Replacing residues in a minibinder for a cytosol aminopeptidase domain

The starting design is a 75-residue minibinder that lays a strand and a helix against a cytosol aminopeptidase domain-containing protein from the Parcubacteria group. All structures and effects here come from computation, not experiment.

Target sequence: MLTSLSGRTIEVLNTDAEGRIILADGITYAKRFNPQLVVDVATLTGAAMSALGQRCSAIFTEDEKLEHKFRMWGEESGDYVWPLPLWEEYADEVTGTFGDIANVGKTRYGGAITAAKFLHAFAKDLECPWVHIDMAPRMTSIEGEYLAKGAVGAPVRLLLKILERI

Starting binder: LIDVDELSPEQLAAILFRATSGPAAIIRDIVEAAFEFADRNGLARPRVLLPSRELDPESLKSLVLDFRRRRRRRR

Computed backbone of the complex, before any changes:
Amino acid sequence: MLTSLSGRTIEVLNTDAEGRIILADGITYAKRFNPQLVVDVATLTGAAMSALGQRCSAIFTEDEKLEHKFRMWGEESGDYVWPLPLWEEYADEVTGTFGDIANVGKTRYGGAITAAKFLHAFAKDLECPWVHIDMAPRMTSIEGEYLAKGAVGAPVRLLLKILERI
Amino acid sequence: LIDVDELSPEQLAAILFRATSGPAAIIRDIVEAAFEFADRNGLARPRVLLPSRELDPESLKSLVLDFRRRRRRRR
């Protein structure tokens, strides 16, 4: 059991999923700067690659207009993204038994979504939109592509588009 | 958790210099590209938070970008 920066207690059910715990603290920490937008980018789940293959990253946000803009800017920049759901029906997967939240879902299914729902619990504290980008699909090389800057599906060009347009 | 704004230029350069492969290299590329683009275009740099317990390349698998509020342009 860990206490996060937000004060929420985290049941650590899988120590190999530590990255999302520290990332949650980063999201909590960002609130203090009163940001216009918070975007986190993470090589987070193999489940995202299982769902989408290797040609786009998964994105998660509850802001439908921003979801559409990120998809459009992904198309314009060539750093493609595709949305997966953040439905409240998934929240029970990460509800803690003894703590406030668990760092992994109760089942082996939907790991990209349950990881995003874990982070979403912390992002709800923000007073601005939040977008989560799971770039794990793009981290595995597609023959000859991975190591080329920006061309291998790193979300660099997308993030520059965001910086320009917001 | 590392707030990039609290690092000296030398500390940041040392971290990014070691980020030569895998996810860490992508994180480096994001930070470098965002800062260069913002500087060249007169935009505020995004705040960068690195979710890392230690300053090593393997810890650089994610980042949080905090986009600062700006005055809206009146045009």

The binder's second strand, Lys61 to Phe67, pairs through backbone hydrogen bonds with the target stretch from Gln36 to Thr43. Its first strand and opening loop lie along the target helix spanning Glu18 to Phe33. Its second helix covers target Met135, Met139, Leu159, Leu160 and Leu163.

Below, target residues are always called such, and all others are the binder's. Each mutant is compared with the reference, the best design so far, and its replacements are dropped unless it becomes the new reference.

Problem. Which prediction fits Arg28Leu/Ile30Phe: beneficial, detrimental or neutral?

Solution. Strongly detrimental. In the second helix, Arg28 has no steady contact, while Ile30 rests on target Pro155 and Leu159. The mutant cannot be placed reliably, perhaps because a ring crowds that spot.

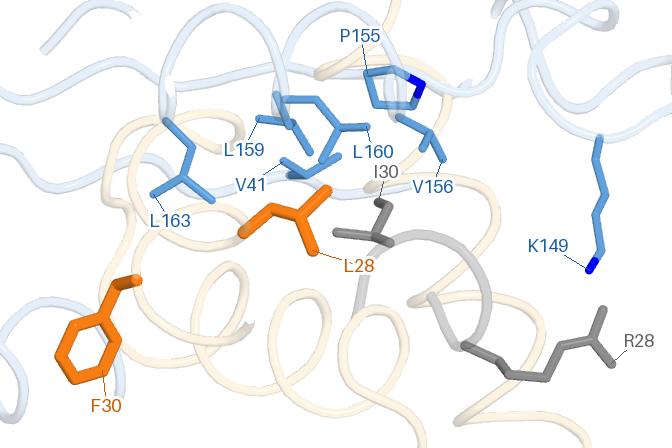
Arg28Leu/Ile30Phe overlaid on the reference pose near target Pro155 and Leu159, with old side chains gray, new ones orange and target residues blue. Throughout, dashed lines are the polar contacts of just the one model drawn; the text goes by what most predictions agree on, which may be fewer bonds.

Problem. Would you expect Arg53Tyr/Val64Leu to help the binder engage the target?

Solution. No, it is predicted to hinder engagement greatly. Loop residue 53 loses its salt bridge to target Glu18 and its contact with target Ile22. On the second strand, Leu64 reaches beyond target Gly26 to target Leu23, Ile27 and Asp40. Lost charge pairing or crowding could be responsible.

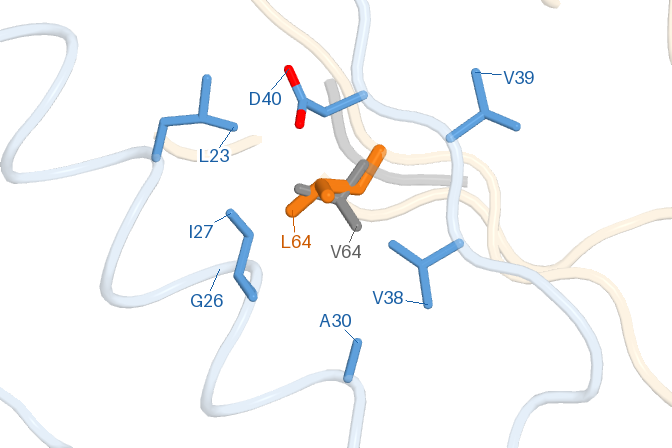
Val64Leu with target Leu23, Gly26, Ile27 and Asp40.

Problem. What is the predicted binding consequence of Asp3Phe/Pro23Met?

Solution. Decline, and a steep one. Asp3 in the opening loop meets target Tyr29, and Pro23 meets target Thr43 and Met139. No dependable complex emerges for the mutant. Proline may help start the second helix.

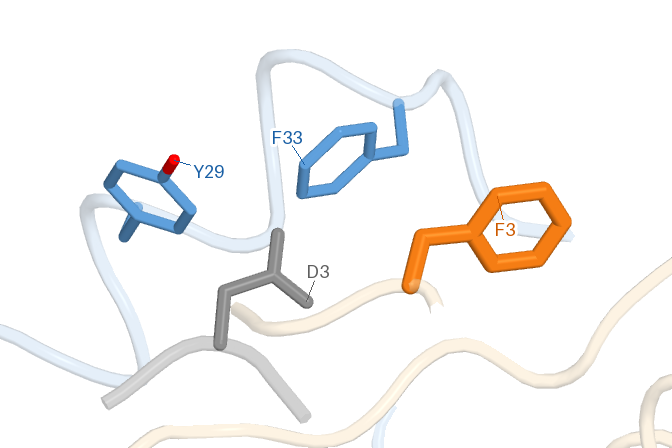
Asp3Phe overlaid on the reference pose beside target Tyr29 and Phe33.

Problem. Which way does predicted binding move with Asp3Glu/Arg53His?

Solution. Sharply downward. Glutamate keeps the charge beside target Tyr29, but histidine is short and mostly neutral, probably a poor partner for target Glu18. The mutant's position is too uncertain to confirm this.

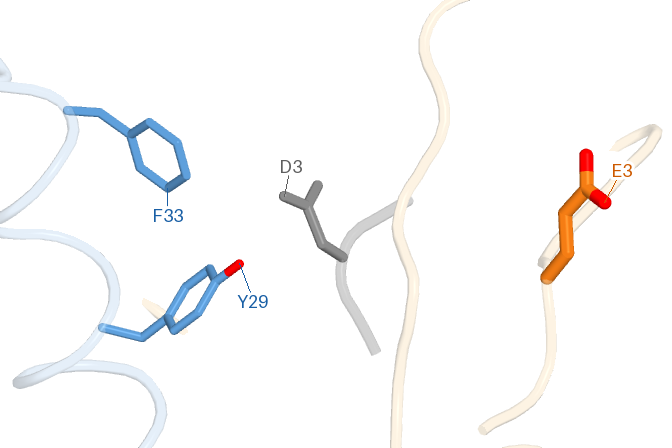
Asp3Glu overlaid on the reference pose beside target Tyr29 and Phe33.

Problem. Is Ala38Val/Leu63Ile predicted to bind better or worse than the reference?

Solution. Worse. Helix residue Val38 settles against target Leu163, and strand residue Ile63 keeps the pairing with target Val41. Elsewhere some contacts form, but Ala33, Pro51 and Arg53 lose packing, suggesting an unfavorable shift in seating.

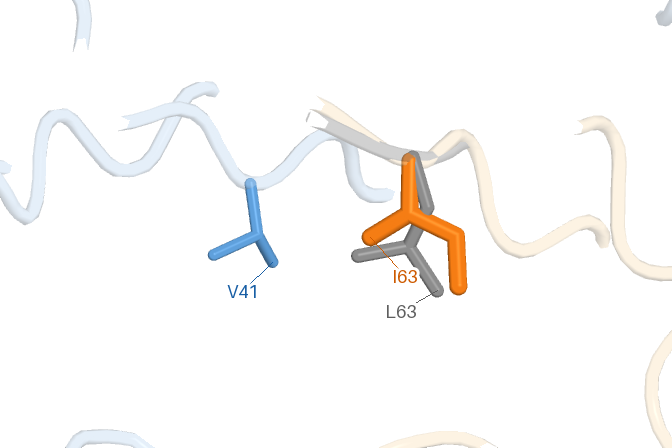
Leu63Ile with target Val41.

Problem. What is the computed binding outcome of Arg47Leu/Arg68Gln?

Solution. A large reduction. Arg47 on the first strand lies against target Phe33, while loop residue Arg68 only grazes target Gln36. The mutant has no clear placement, and these few contacts do not explain why.

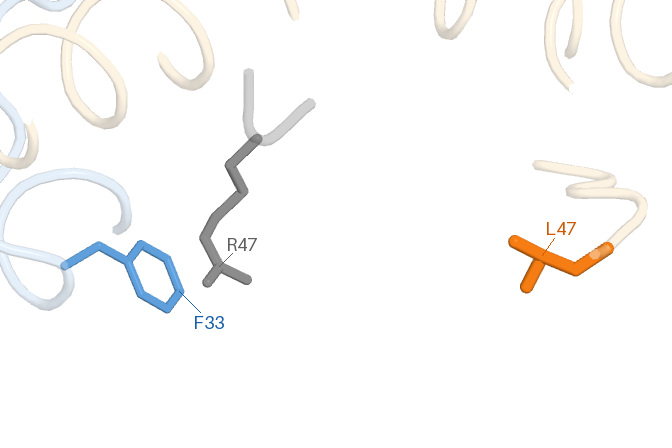
Arg47Leu overlaid on the reference pose beside target Phe33.

Problem. Is Leu49Glu/Leu63Phe predicted to be beneficial, detrimental or neutral?

Solution. Highly detrimental. Leu49 on the first strand covers target Tyr29 and Ala30, and Leu63 sits on target Val41. No trustworthy arrangement remains. Burying a charge at 49 or adding bulk at 63 could each be costly.

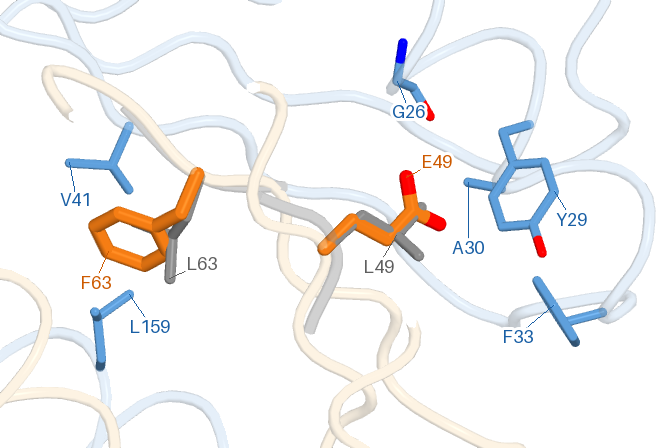
Leu49Glu/Leu63Phe with target Tyr29, Ala30 and Val41.

Problem. Would you expect Gly22Met/Arg69Tyr to help engagement?

Solution. No, it is expected to hinder it badly. Both positions are in loops: Gly22 brushes target Met139 and Tyr146, and Arg69 hydrogen-bonds to the backbone of target Asn34 and Pro35. The mutant's docking is unresolved, possibly through loss of those bonds or of glycine's flexibility.

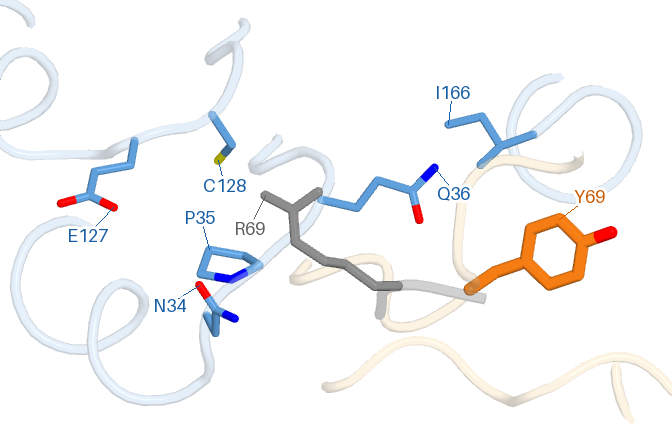
Arg69Tyr with target Asn34, Pro35 and Gln36.

Problem. What verdict describes modelled binding after Pro51Val/Ser62Trp?

Solution. Decline, by a wide margin. Pro51 on the first strand touches target Ile22 and Leu23, and Ser62 on the second fits against target Leu23 and Ala42. The mutant finds no convincing fit, plausibly because tryptophan overfills serine's space.

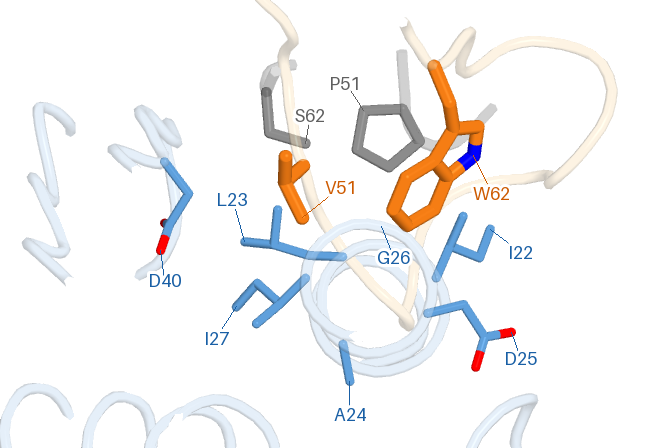
Pro51Val/Ser62Trp overlaid on the reference pose near target Ile22 and Leu23.

Problem. In which direction does computed binding move with Leu1Arg/Arg69Glu?

Solution. Far downward. Leu1, which lies on target Gly26 and Tyr29, becomes charged, and glutamate's side chain cannot donate hydrogen bonds to the target backbone as arginine's can. Either might explain why the binder's location becomes uncertain.

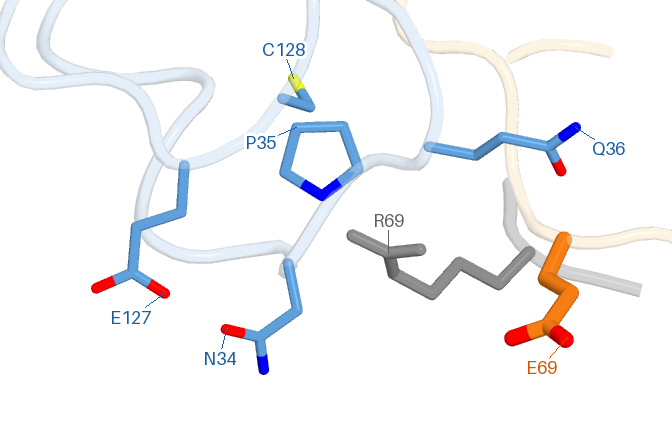
Arg69Glu with target Asn34, Pro35 and Gln36.

Problem. Does Pro23His/Ile30Gln leave predicted binding better or worse?

Solution. Much worse. Two helix positions turn polar, one facing target Thr43 and Met139, the other target Pro155 and Leu159. The modelled complex is unreliable, but this largely greasy surface probably offers polar groups little.

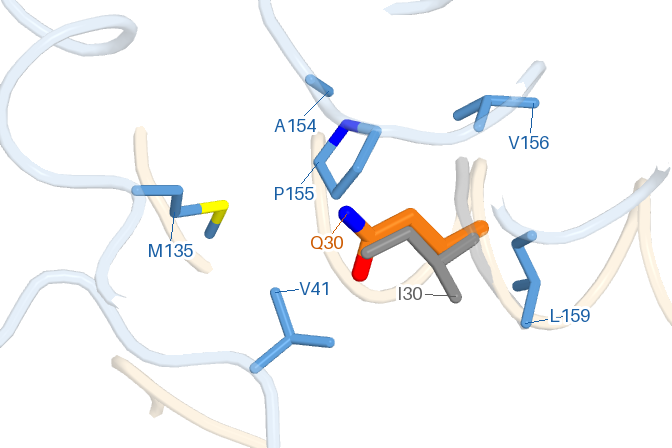
Ile30Gln with target Pro155, Val156 and Leu159.

Problem. What is the predicted binding outcome of Leu1Met/Ala34Leu?

Solution. An improvement, and this mutant becomes the reference. Ala34 hardly reaches the target from the second helix, whereas Leu34 nestles among target Leu159, Leu160 and Leu163. Met1 adds target Asp25 to its contacts and Leu65 gains packing on target Val39, though Ala33 leaves target Leu160. Filling the leucine patch is a likely benefit, but neither replacement is tested alone.

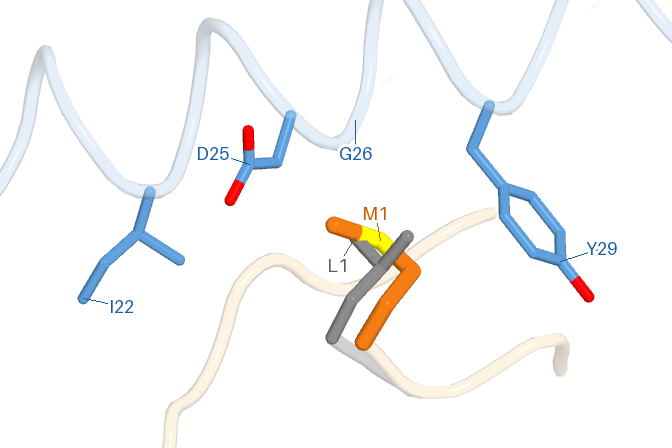
Leu1Met with target Asp25, Gly26 and Tyr29.

Problem. Which prediction suits Asp3Tyr/Gly22Phe: beneficial, detrimental or neutral?

Solution. Detrimental. Both loop positions only skim the target in the reference. Tyr3 now lies against target Tyr29 and Phe33, and Phe22 against target Met139 and Tyr146. The added contacts leave the decline unexplained.

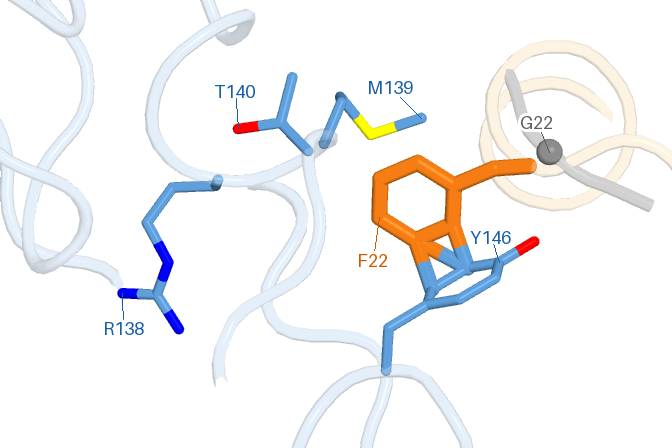
Gly22Phe with target Met139 and Tyr146.

Problem. Would you expect Leu65Asn/Arg70Asp to help the binder engage?

Solution. No, the prediction is a severe hindrance. Leu65 pairs with target Val39 and sets its side chain against target Val39 and Leu159, while Arg70 in the last helix scarcely meets target Gln36. The mutant lacks a credible binding position, perhaps because asparagine suits neither the strand nor its hydrophobic surroundings.

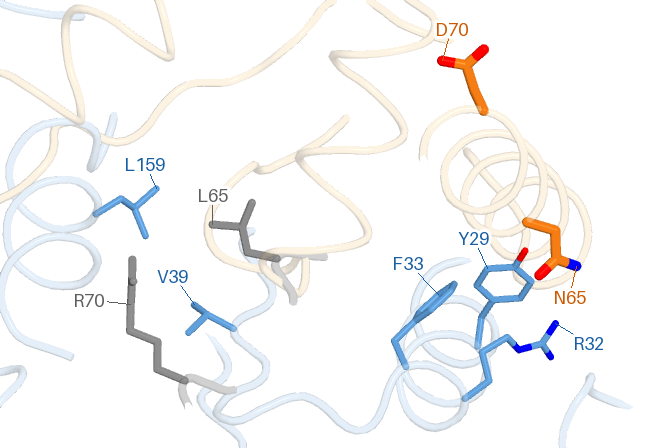
Leu65Asn/Arg70Asp overlaid on the reference pose with target Phe33, Val39 and Leu159.

Problem. What is the computed binding consequence of Pro51Ile/Asp66Val?

Solution. Improvement, so both replacements join the reference. Ile51 keeps proline's contacts with target Ile22 and Leu23. Where Asp66 touches only target Pro35, Val66 also reaches target Ala30 and Phe33. Asp3 gains a hydrogen bond to target Tyr29, while Met1, Phe37 and Leu49 each give up a contact. Both new residues are hydrophobic and favor strands, so either may contribute.

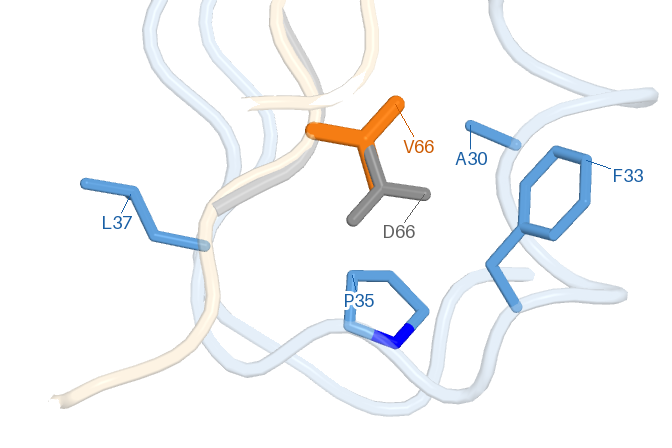
Asp66Val with target Ala30, Phe33 and Pro35.

Problem. Which way does modelled binding move with Met1His/Arg72Thr?

Solution. Steeply downward. His1 touches target Tyr29 just as Met1 does, and position 72 in the last helix has no lasting contact before or after. The contacts do not account for this result.

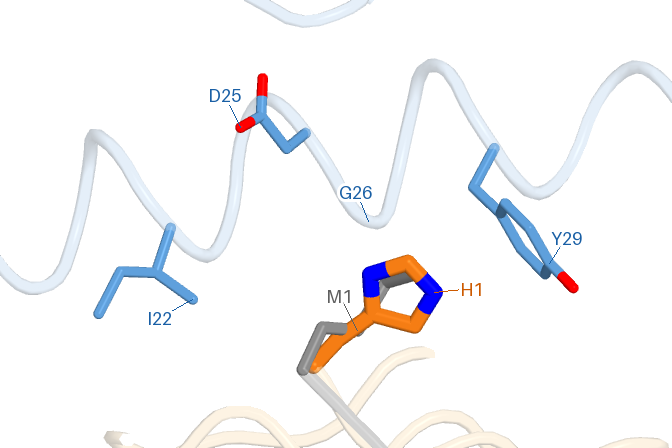
Met1His with target Asp25, Gly26 and Tyr29.

Problem. Is Ile27Leu/Ala38Trp expected to bind better or worse than the reference?

Solution. Far worse. In the second helix, Leu27 firms up a marginal contact with target Met135, but Trp38 finds no steady partner where alanine grazes target Leu163. Ile30 and Phe37 gain contacts while Leu65 loses target Leu159, hinting that the helix sits differently.

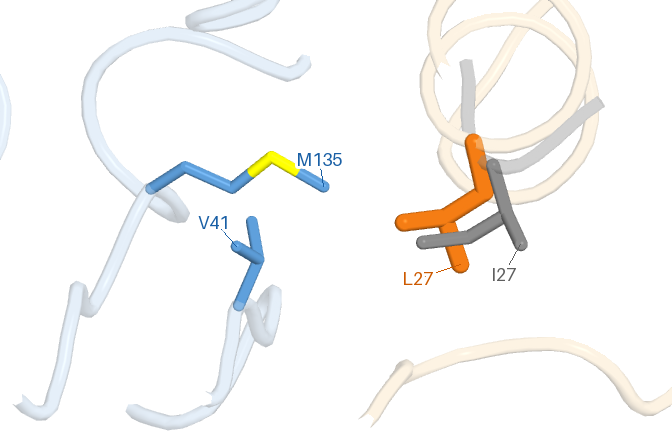
Ile27Leu with target Val41 and Met135.

Problem. What is the expected binding outcome of Arg47Ile/Ile51Ala?

Solution. A reduction. Ile47 still meets target Phe33, but Ala51 keeps only target Leu23 and loses target Ile22. Despite gains nearby, Asp3 also lets go of target Tyr29. Alanine may be too small here, though the replacement at 47 could share the blame.

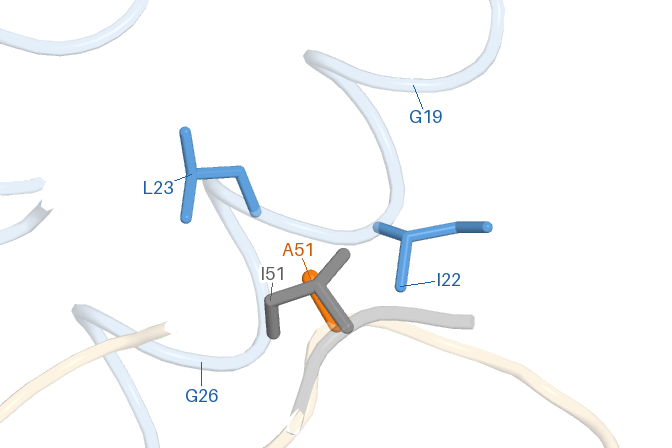
Ile51Ala with target Ile22 and Leu23.

The best design overall carries Leu1Met/Ala34Leu/Pro51Ile/Asp66Val. It is predicted to bind far better than the start, and its interface is modelled with confidence.

Final binder: MIDVDELSPEQLAAILFRATSGPAAIIRDIVEALFEFADRNGLARPRVLLISRELDPESLKSLVLVFRRRRRRRR

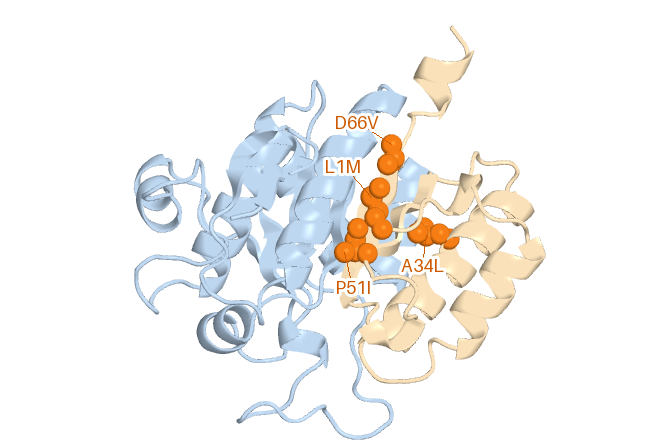
The final complex, with the target pale blue, the binder pale orange and the Leu1Met/Ala34Leu/Pro51Ile/Asp66Val side chains as orange spheres.

Against this target, the predictions favor a paired strand flanked by hydrophobic side chains of moderate size. Lys61, Leu63, Leu65 and Phe67 supply the backbone pairing, and Ile30, Leu34, Phe37, Leu65 and Phe67 cover the patch around target Leu159, Leu160 and Leu163. Along the other target helix, they favor Met1, Leu49, Ile51 and Val66, with Asp3 hydrogen-bonding to target Tyr29 and a positive Arg53 opposite target Glu18.

Because replacements come in pairs, the cautions about single positions are inferences. The predictions disfavor polar or charged residues at 1, 30, 49 and 65, large rings at 3, 22, 30, 38, 62 and 63, and the loss of Pro23, Arg47, Arg53 or Arg69. They favor aliphatic side chains that fit the existing hydrophobic surfaces over bulk that merely adds contacts.